# Binder changes against a stress responsive A/B barrel domain protein

The target is a stress responsive A/B barrel domain protein, and the binder is a 93-residue minibinder.

Target sequence: MFTHIVLFKVKESTKENLEFLKKTLLSMEGNIKELKELEVGIDVIRSDRSYDVAIITRFDTKEDYLAYDVDEFHVERVKKVIGPYIEVSKTIDF

Starting binder sequence: MTLRERARAVNLRAPEFILAFLEVGSFDDPEVSRTFDAIVGHVTAIPALLRDPGADPDELRRQAREQRATLRQAAPLLRRVRAEKRRASGESQ

Backbone model:
């Protein structure tokens, strides 16, 4: 199992923008065969250390993650939509 | 309404269309992918112009007008593609 987690800070973190980002990320469910688990959350603590949105993705192998990373739905329909909203992204993989 | 208010108002309608296209899919249809790309381009450009007090008002007006026109055309496109998808899948909706 391979886990890819991203934390996002959003340029304008209104409720509307955060919900839109969450729904856009969730649209990958059922559309990318390598993507085995998907969880998206909006931060509820809002501390100085908090990010705004988190995505947790899981794959059977690192190779499946690499396939997901270049997948057309992921790149063209999700990343291009969310990218302009994102101020900061940080990742961890394990 | 001012130009900036009109541009913001039309652009606030765009997310619903983006999410509808993501749900329906059919991005192999060039009309779908072209319309989606146009909506996404305007939905990102308009807020950038709104955040810049020195932004060219003619560019903001153009972006808002084009987004409004694109969204007007997107509704019947979504209805057509949803109907086509239902027929192809045999789903009862």
């Amino acid at each position: 199992m391979f886990t890819h987690i991203v934390l996002f800070k959003v340029k304008e973190s209104t409720k509307e923008n955060l919900e839109f980002l969450k729904k856009t990320l969730l649209s990958m469910e059922g559309n990318i065969k390598e993507l085995k688990e998907l969880e998206v959350g909006i931060d509820v603590i809002r501390s100085d250390r908090s990010y705004d949105v988190a995505i947790i993705t899981r794959f059977d192998t690192k190779e499946d993650y690499l396939a997901y990373d270049v997948d057309e739905f992921h790149v063209e329909r999700v990343k291009k939509v969310i990218g302009p909203y994102i101020e900061v992204s940080k990742t961890i993989d394990f | 309404m001012t130009l900036r208010e009109r541009a913001r108002a039309v652009n606030l309608r765009a997310p619903e269309f983006i999410l509808a296209f993501l749900e329906v899919g059919s991005f192999d249809d060039p009309e779908v992918s072209r319309t989606f790309d146009a909506i996404v381009g305007h939905v990102t450009a308009i807020p950038a112009l709104l955040r810049d007090p020195g932004a060219d008002p003619d560019e903001l007006r153009r972006q808002a007008r084009e987004q409004r026109a694109t969204l007007r055309q997107a509704a019947p496109l979504l209805r057509r593609v949803r109907a086509e998808k239902r027929r192809a899948s045999g789903e009862s909706q």

Every structure here, and every verdict on whether a change helps, hurts or preserves binding, comes from computation and not from measurement.

1. The first mutant puts glycine in place of Asp37, in the middle of binder helix 2. In summary, it is a large predicted setback against the working design, which at this point is the starting sequence. Asp37 forms a salt bridge with the target's Arg77. Glycine has no side chain to replace it and makes no lasting contact with the target, although the binder's Val40 now rests against target Lys80. The likely reason for the drop is the lost charge pairing. Asp37 stays.

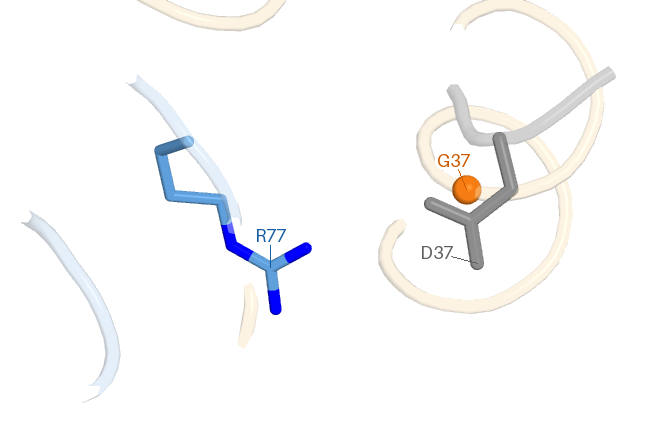
Glycine in place of binder Asp37, with target Arg77; the old side chain is gray, the new one orange and the target blue. These views use one predicted model apiece and draw its polar contacts as dashes; the text counts only contacts that most of the models share.

2. The next mutant has isoleucine in place of Val43, further along helix 2. For binding to the target, the swap is predicted to be beneficial, by a plain margin. Val43 only grazes target Tyr85, while Ile43 lightly touches Val81, Pro84 and Tyr85. Elsewhere, Val40 gains contact with Lys80, and Asp37 now lies near Glu76, a like charge. Probably the larger hydrophobic side chain covers a little more of this nonpolar surface. Ile43 is carried forward.

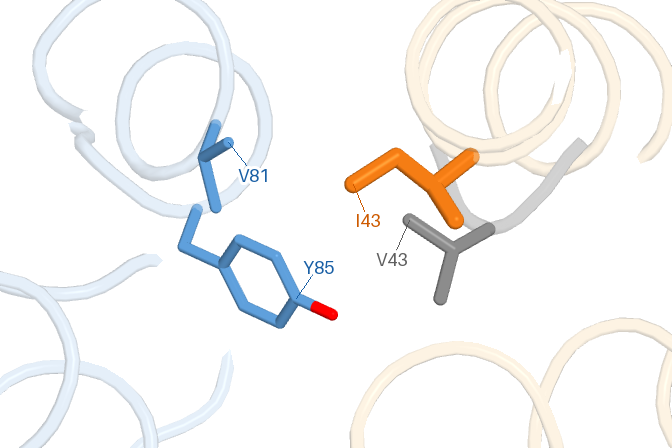
Isoleucine in place of binder Val43, with target Val81 and Tyr85.

3. This mutant has aspartate in place of Ser33, near the start of helix 2. Its predicted grip on the target loosens greatly. Ser33 merely brushes target Arg77, whereas Asp33 forms a salt bridge with it. That sounds like a gain, but Asp37 loses its own salt bridge with Arg77 and pairs with Lys80 instead. Binder Arg51 also takes over the pairing with target Glu12 that Arg8 had made. A plausible reading is that the new acid competes with Asp37 for the same arginine. Ser33 is kept.

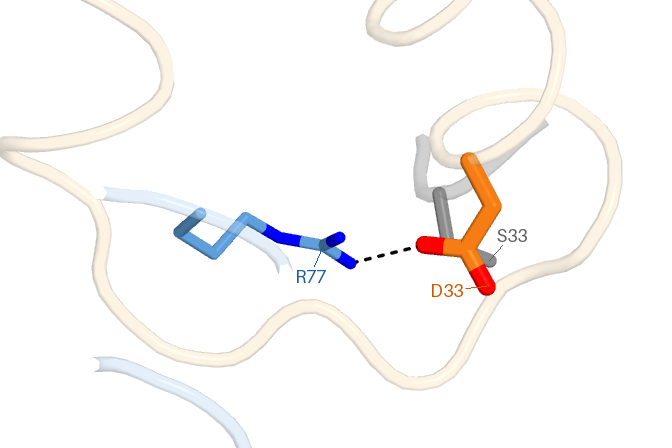
Aspartate in place of binder Ser33, with target Arg77.

4. Two swaps come together here: asparagine in place of Leu19 on helix 1, and glutamine in place of Phe36 on helix 2. Per the model, the pair probably impairs recognition of the target, and badly. Asn19 still sits against target Phe20 and Lys23 and adds a hydrogen bond to Thr24. Gln36 keeps only a light touch on Arg77, where Phe36 had covered both Arg77 and Val81. Both swaps put a polar group where a hydrophobic one had been, which may be the cost, but the pair cannot show which matters more. The working design is unchanged.

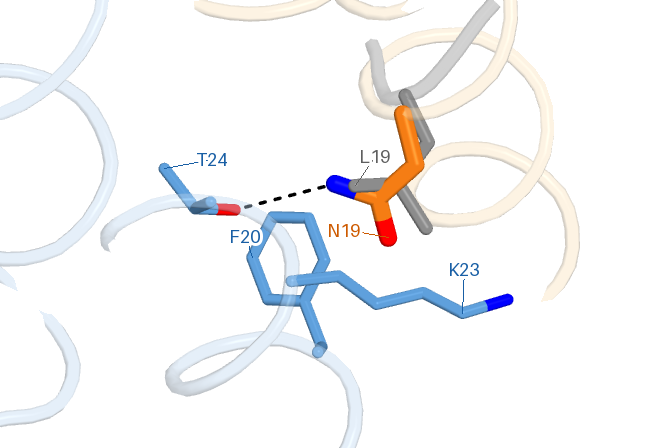
Asparagine in place of binder Leu19, with target Phe20, Lys23 and Thr24.

5. Histidine replaces Phe27, in the loop between helices 1 and 2. The interaction between the target and this variant is predicted to suffer greatly. Phe27 lies against target Arg77, and His27 scarcely reaches it. Asp37 also loses its salt bridge with Arg77, and Arg8 its salt bridge with Glu12. The smaller, more polar ring is probably a poor substitute for phenylalanine. Phe27 stays.

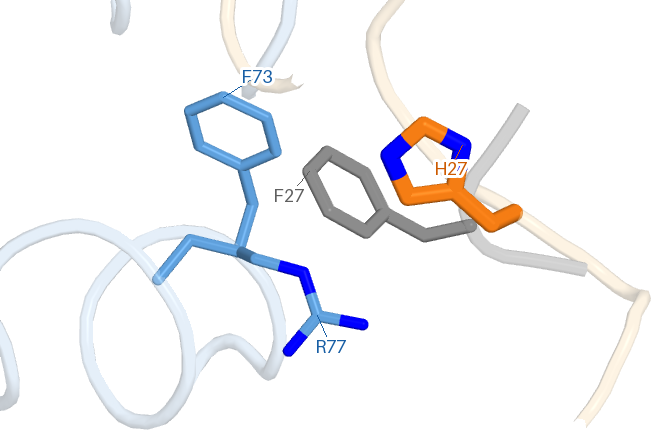
Histidine in place of binder Phe27, with target Phe73 and Arg77.

6. The same loop position now receives glutamate in place of Phe27. In summary, this is another large setback by prediction. An acid close to target Arg77 might be expected to form a salt bridge, but none appears: Glu27 only skims Phe73 and Arg77. The charged side chain seems unable to make up for the lost hydrophobic contact. The working design keeps Phe27.

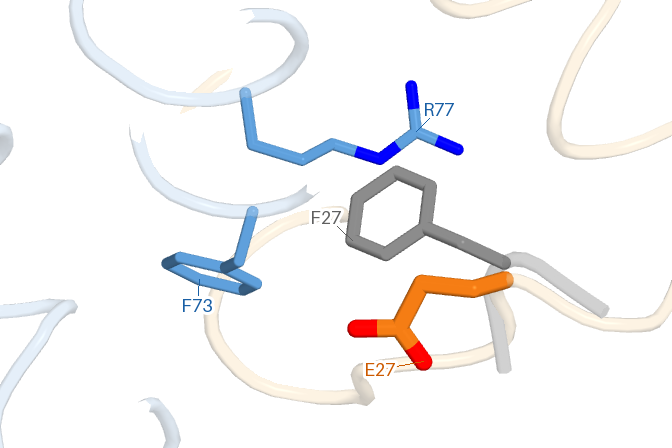
Glutamate in place of binder Phe27, with target Phe73 and Arg77.

7. Here leucine stands in place of Gln67, on helix 3. For binding to the target, the swap is predicted to be beneficial, again by a plain margin. Neither Gln67 nor Leu67 makes lasting contact with the target, and the only listed change is a loss, the salt bridge between binder Arg8 and target Glu12. The contacts therefore do not explain the gain. Leu67 joins Ile43 in the working design.

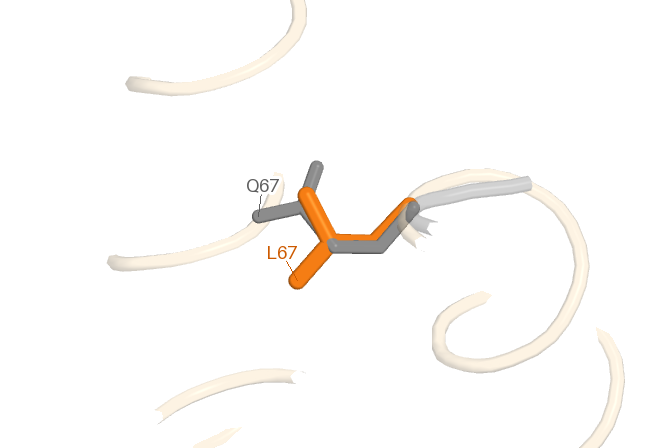
Leucine in place of binder Gln67; no target residue is close enough to be drawn.

8. This mutant combines valine in place of Ile18, on helix 1, with tyrosine in place of Phe27. Its predicted grip on the target loosens greatly. Val18 still rests against target Phe20 and Val81, as Ile18 did. Phe27, which in the working design lies against both Phe73 and Arg77, gives way to a tyrosine that just grazes Arg77. The weakened contact at position 27 is the more visible change, though the two swaps are not separated. Neither is kept.

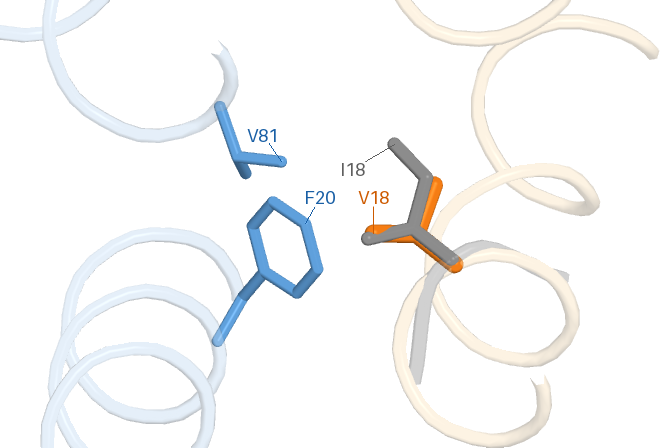
Valine in place of binder Ile18, with target Phe20 and Val81.

9. Leucine in place of Phe36 is paired with alanine in place of Arg51, near the end of helix 2. Per the model, the double swap probably impairs recognition of the target, by a large margin. Leu36 still covers Arg77 but no longer reaches Val81. Arg51 sits near target Lys11, a like charge, and Ala51 makes no lasting contact. Leucine is hydrophobic but smaller than phenylalanine, which may explain the lost reach, though the share due to Arg51 is unknown. Both original residues remain.

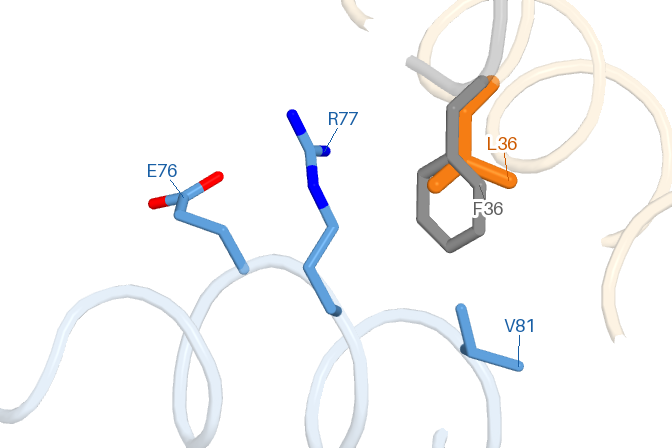
Leucine in place of binder Phe36, with target Glu76, Arg77 and Val81.

10. Aspartate takes the place of Thr44, on helix 2. The interaction between the target and this variant is predicted to suffer, plainly but less severely than in the large setbacks. Thr44 sits against target Pro84, and so does Asp44, so the contact list shows no loss. One possible reason is that a charged group is poorly suited to lying against a nonpolar proline. Thr44 is retained.

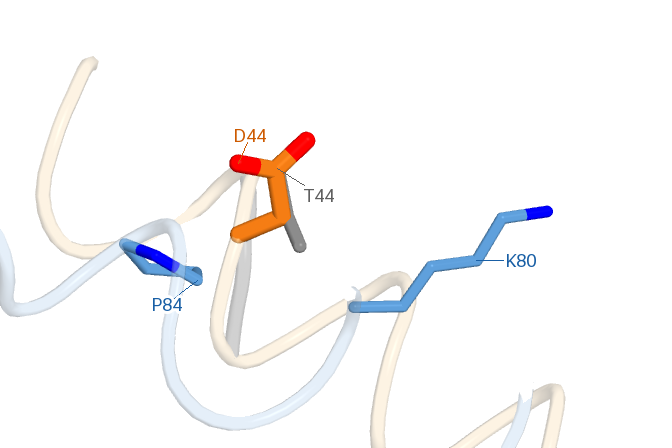
Aspartate in place of binder Thr44, with target Lys80 and Pro84.

11. Isoleucine in place of Pro15, on helix 1, comes with glutamate in place of Asp37. In summary, the predicted change is neutral. Ile15 keeps Pro15's contact with target Phe20, and Glu37 keeps both the salt bridge with Arg77 and the nearby like charge of Glu76. Small gains, such as a hydrogen bond from Ser33 to Arg77, sit beside small losses, such as Val40's contact with Lys80. The result probably reflects that hydrophobicity at 15 and acidity at 37 are both preserved. The working design does not change.

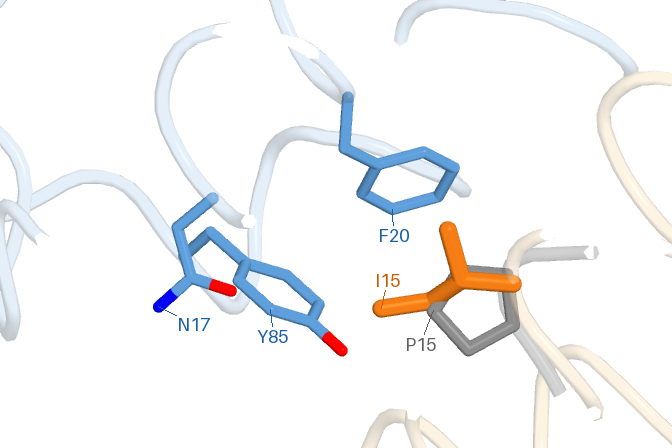
Isoleucine in place of binder Pro15, with target Asn17, Phe20 and Tyr85.

12. Two large aromatics arrive together: tyrosine in place of Pro15 and tryptophan in place of Thr44. For binding to the target, the pair is predicted to be neutral. The contacts grow all the same. Tyr15 holds Phe20, adds contact with Tyr85, and hydrogen-bonds to Asn17 and Tyr85. Trp44 covers Gly83 and Pro84 and hydrogen-bonds to the backbone of Lys80. Why these additions bring no predicted gain is not clear from the contacts. Neither swap is carried forward.

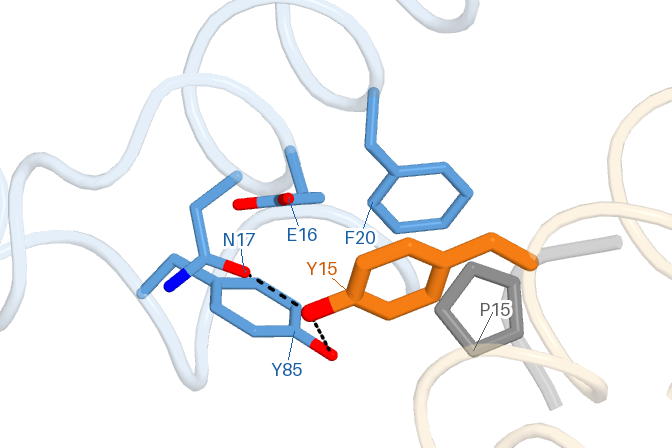
Tyrosine in place of binder Pro15, with target Glu16, Asn17, Phe20 and Tyr85.

13. Tyrosine again replaces Phe27, this time with lysine in place of Arg51. The variant's grip on the target is expected to loosen greatly. Tyr27 loses lasting contact with both Phe73 and Arg77, while Lys51 only brushes Glu12. Ser33 gains a hydrogen bond to Arg77, evidently not enough to compensate. Tyrosine's added polar hydroxyl may be unwelcome at this spot, but the second swap leaves some doubt. Phe27 and Arg51 stay.

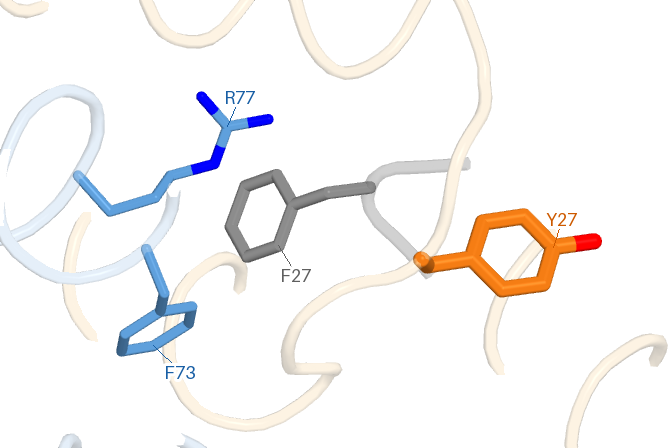
Tyrosine in place of binder Phe27, with target Phe73 and Arg77.

14. Glutamate alone replaces Phe36. Per the model, the swap probably impairs recognition of the target, and strongly. Glu36 forms a salt bridge with Arg77 and still lies against it, but contact with Val81 disappears. Asp37 gives up its salt bridge with Arg77 and pairs with Lys80, while the binder's backbone at Phe21 and Gly25 hydrogen-bonds to Arg77. The new charge probably does not repay the lost hydrophobic contact. Phe36 is kept.

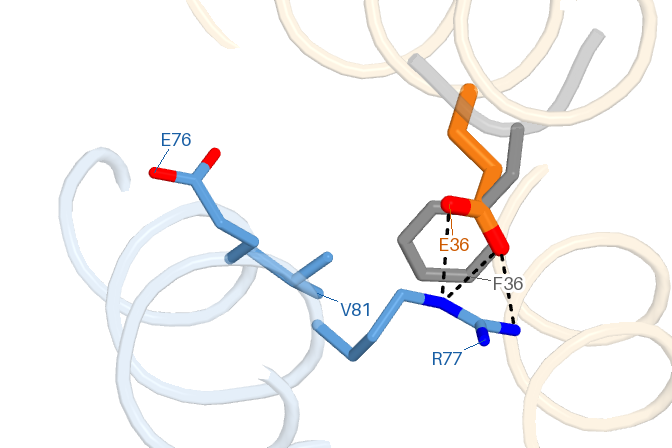
Glutamate in place of binder Phe36, with target Glu76, Arg77 and Val81.

15. Arginine takes the place of Pro15. The interaction between the target and this variant is, by prediction, essentially unaffected. Arg15 keeps the contact with Phe20 and adds hydrogen bonds to Asn17, Tyr85 and the backbone of Glu16. Ser33 also bonds to Arg77, but Val40 loses Lys80. The new polar contacts may simply be offset by the cost of burying a charged side chain. Pro15 remains in the working design.

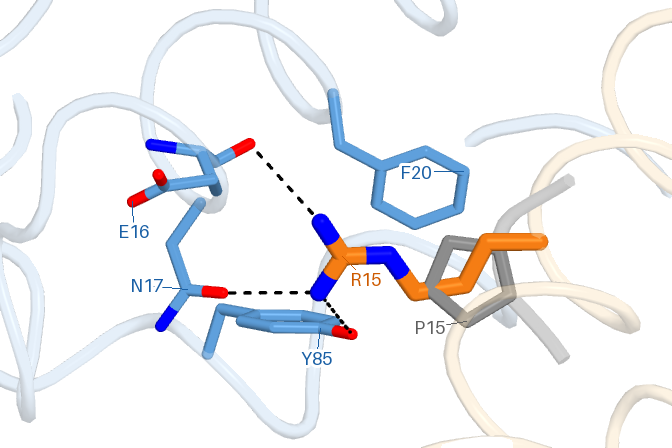
Arginine in place of binder Pro15, with target Glu16, Asn17, Phe20 and Tyr85.

16. Glutamate in place of Phe36 returns, now with methionine in place of Thr44. In summary, this is a large predicted setback. The model cannot place this variant on the target with confidence, so its individual contacts should not be interpreted. The glutamate swap is already strongly unfavorable by itself, and what methionine contributes stays unknown. Neither is retained.

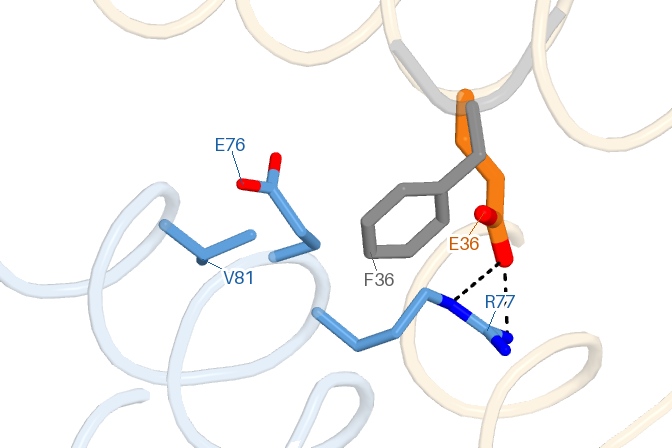
Glutamate in place of binder Phe36, with target Glu76, Arg77 and Val81.

17. This mutant has glutamine in place of Pro15 and leucine in place of Pro47, near the end of helix 2. For binding to the target, the pair is predicted to be beneficial, by a plain margin. Gln15 keeps Phe20 and adds hydrogen bonds to Asn17 and Tyr85. Pro47 makes no lasting contact, whereas Leu47 rests against Pro84 and Tyr85, and Ile43 now sits firmly against Tyr85. The added hydrophobic contact from Leu47 is a likely contributor, but the two swaps are not separated. Both enter the working design.

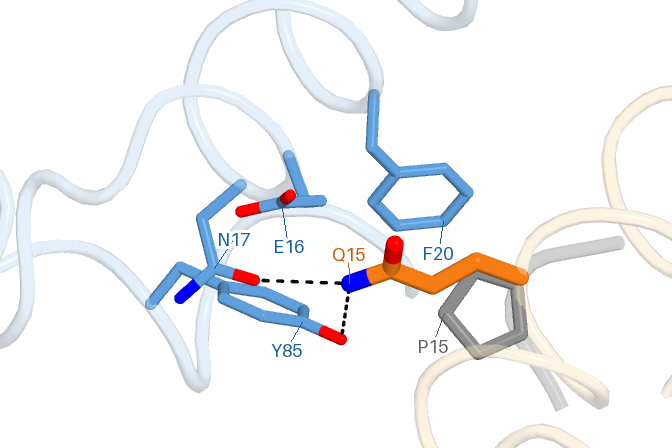
Glutamine in place of binder Pro15, with target Glu16, Asn17, Phe20 and Tyr85.

This last mutant is the best design overall. It carries Gln15, Ile43, Leu47 and Leu67, and is predicted to bind far better than the starting sequence, with a confidently modelled interface.

Best binder sequence: MTLRERARAVNLRAQEFILAFLEVGSFDDPEVSRTFDAIVGHITAILALLRDPGADPDELRRQARELRATLRQAAPLLRRVRAEKRRASGESQ

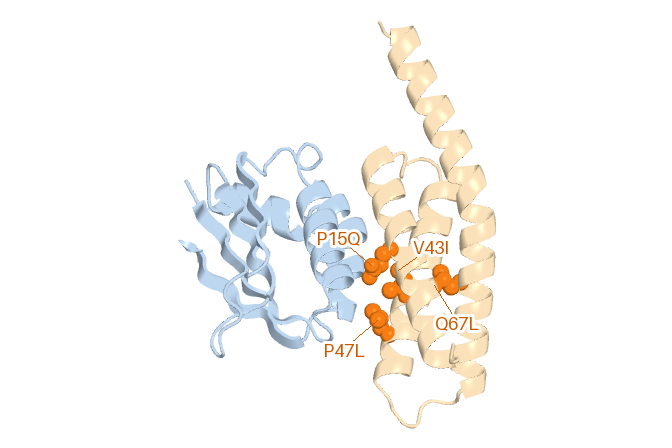
The whole complex, target pale blue and binder pale orange, with the side chains that differ from the start as orange spheres.

What this target wants, as far as the predictions go, is a hydrophobic surface with one well-placed acid. The binder's Phe27 and Phe36 carry much of it, against target Phe73, Arg77 and Val81. The predictions favor phenylalanine at both: histidine or glutamate at 27 and glutamate at 36 are each strongly unfavorable alone, and the other replacements tried there fail in company with second swaps. Position 37 needs an acid for Arg77. Glycine fails, while glutamate appears tolerable in a pair. A second acid at 33 is best avoided, and serine there can hydrogen-bond to the same arginine.

Around target Pro84 and Tyr85, the predictions favor isoleucine at 43 and probably leucine at 47, with no negative charge at 44. Position 15 is forgiving: it accepts several side chains that keep touching Phe20, and glutamine is present in the best design, though its own share is unproven. On helix 1, Ile18, Leu19 and Leu22 supply hydrophobic contact, but none is tested alone, and the role of Arg51 is equally unsettled. Leucine at 67 helps by prediction without touching the target, a reminder that contacts do not account for everything. The broader lesson is that a new salt bridge or hydrogen bond is a poor trade for a lost aromatic contact or a disturbed charge pair.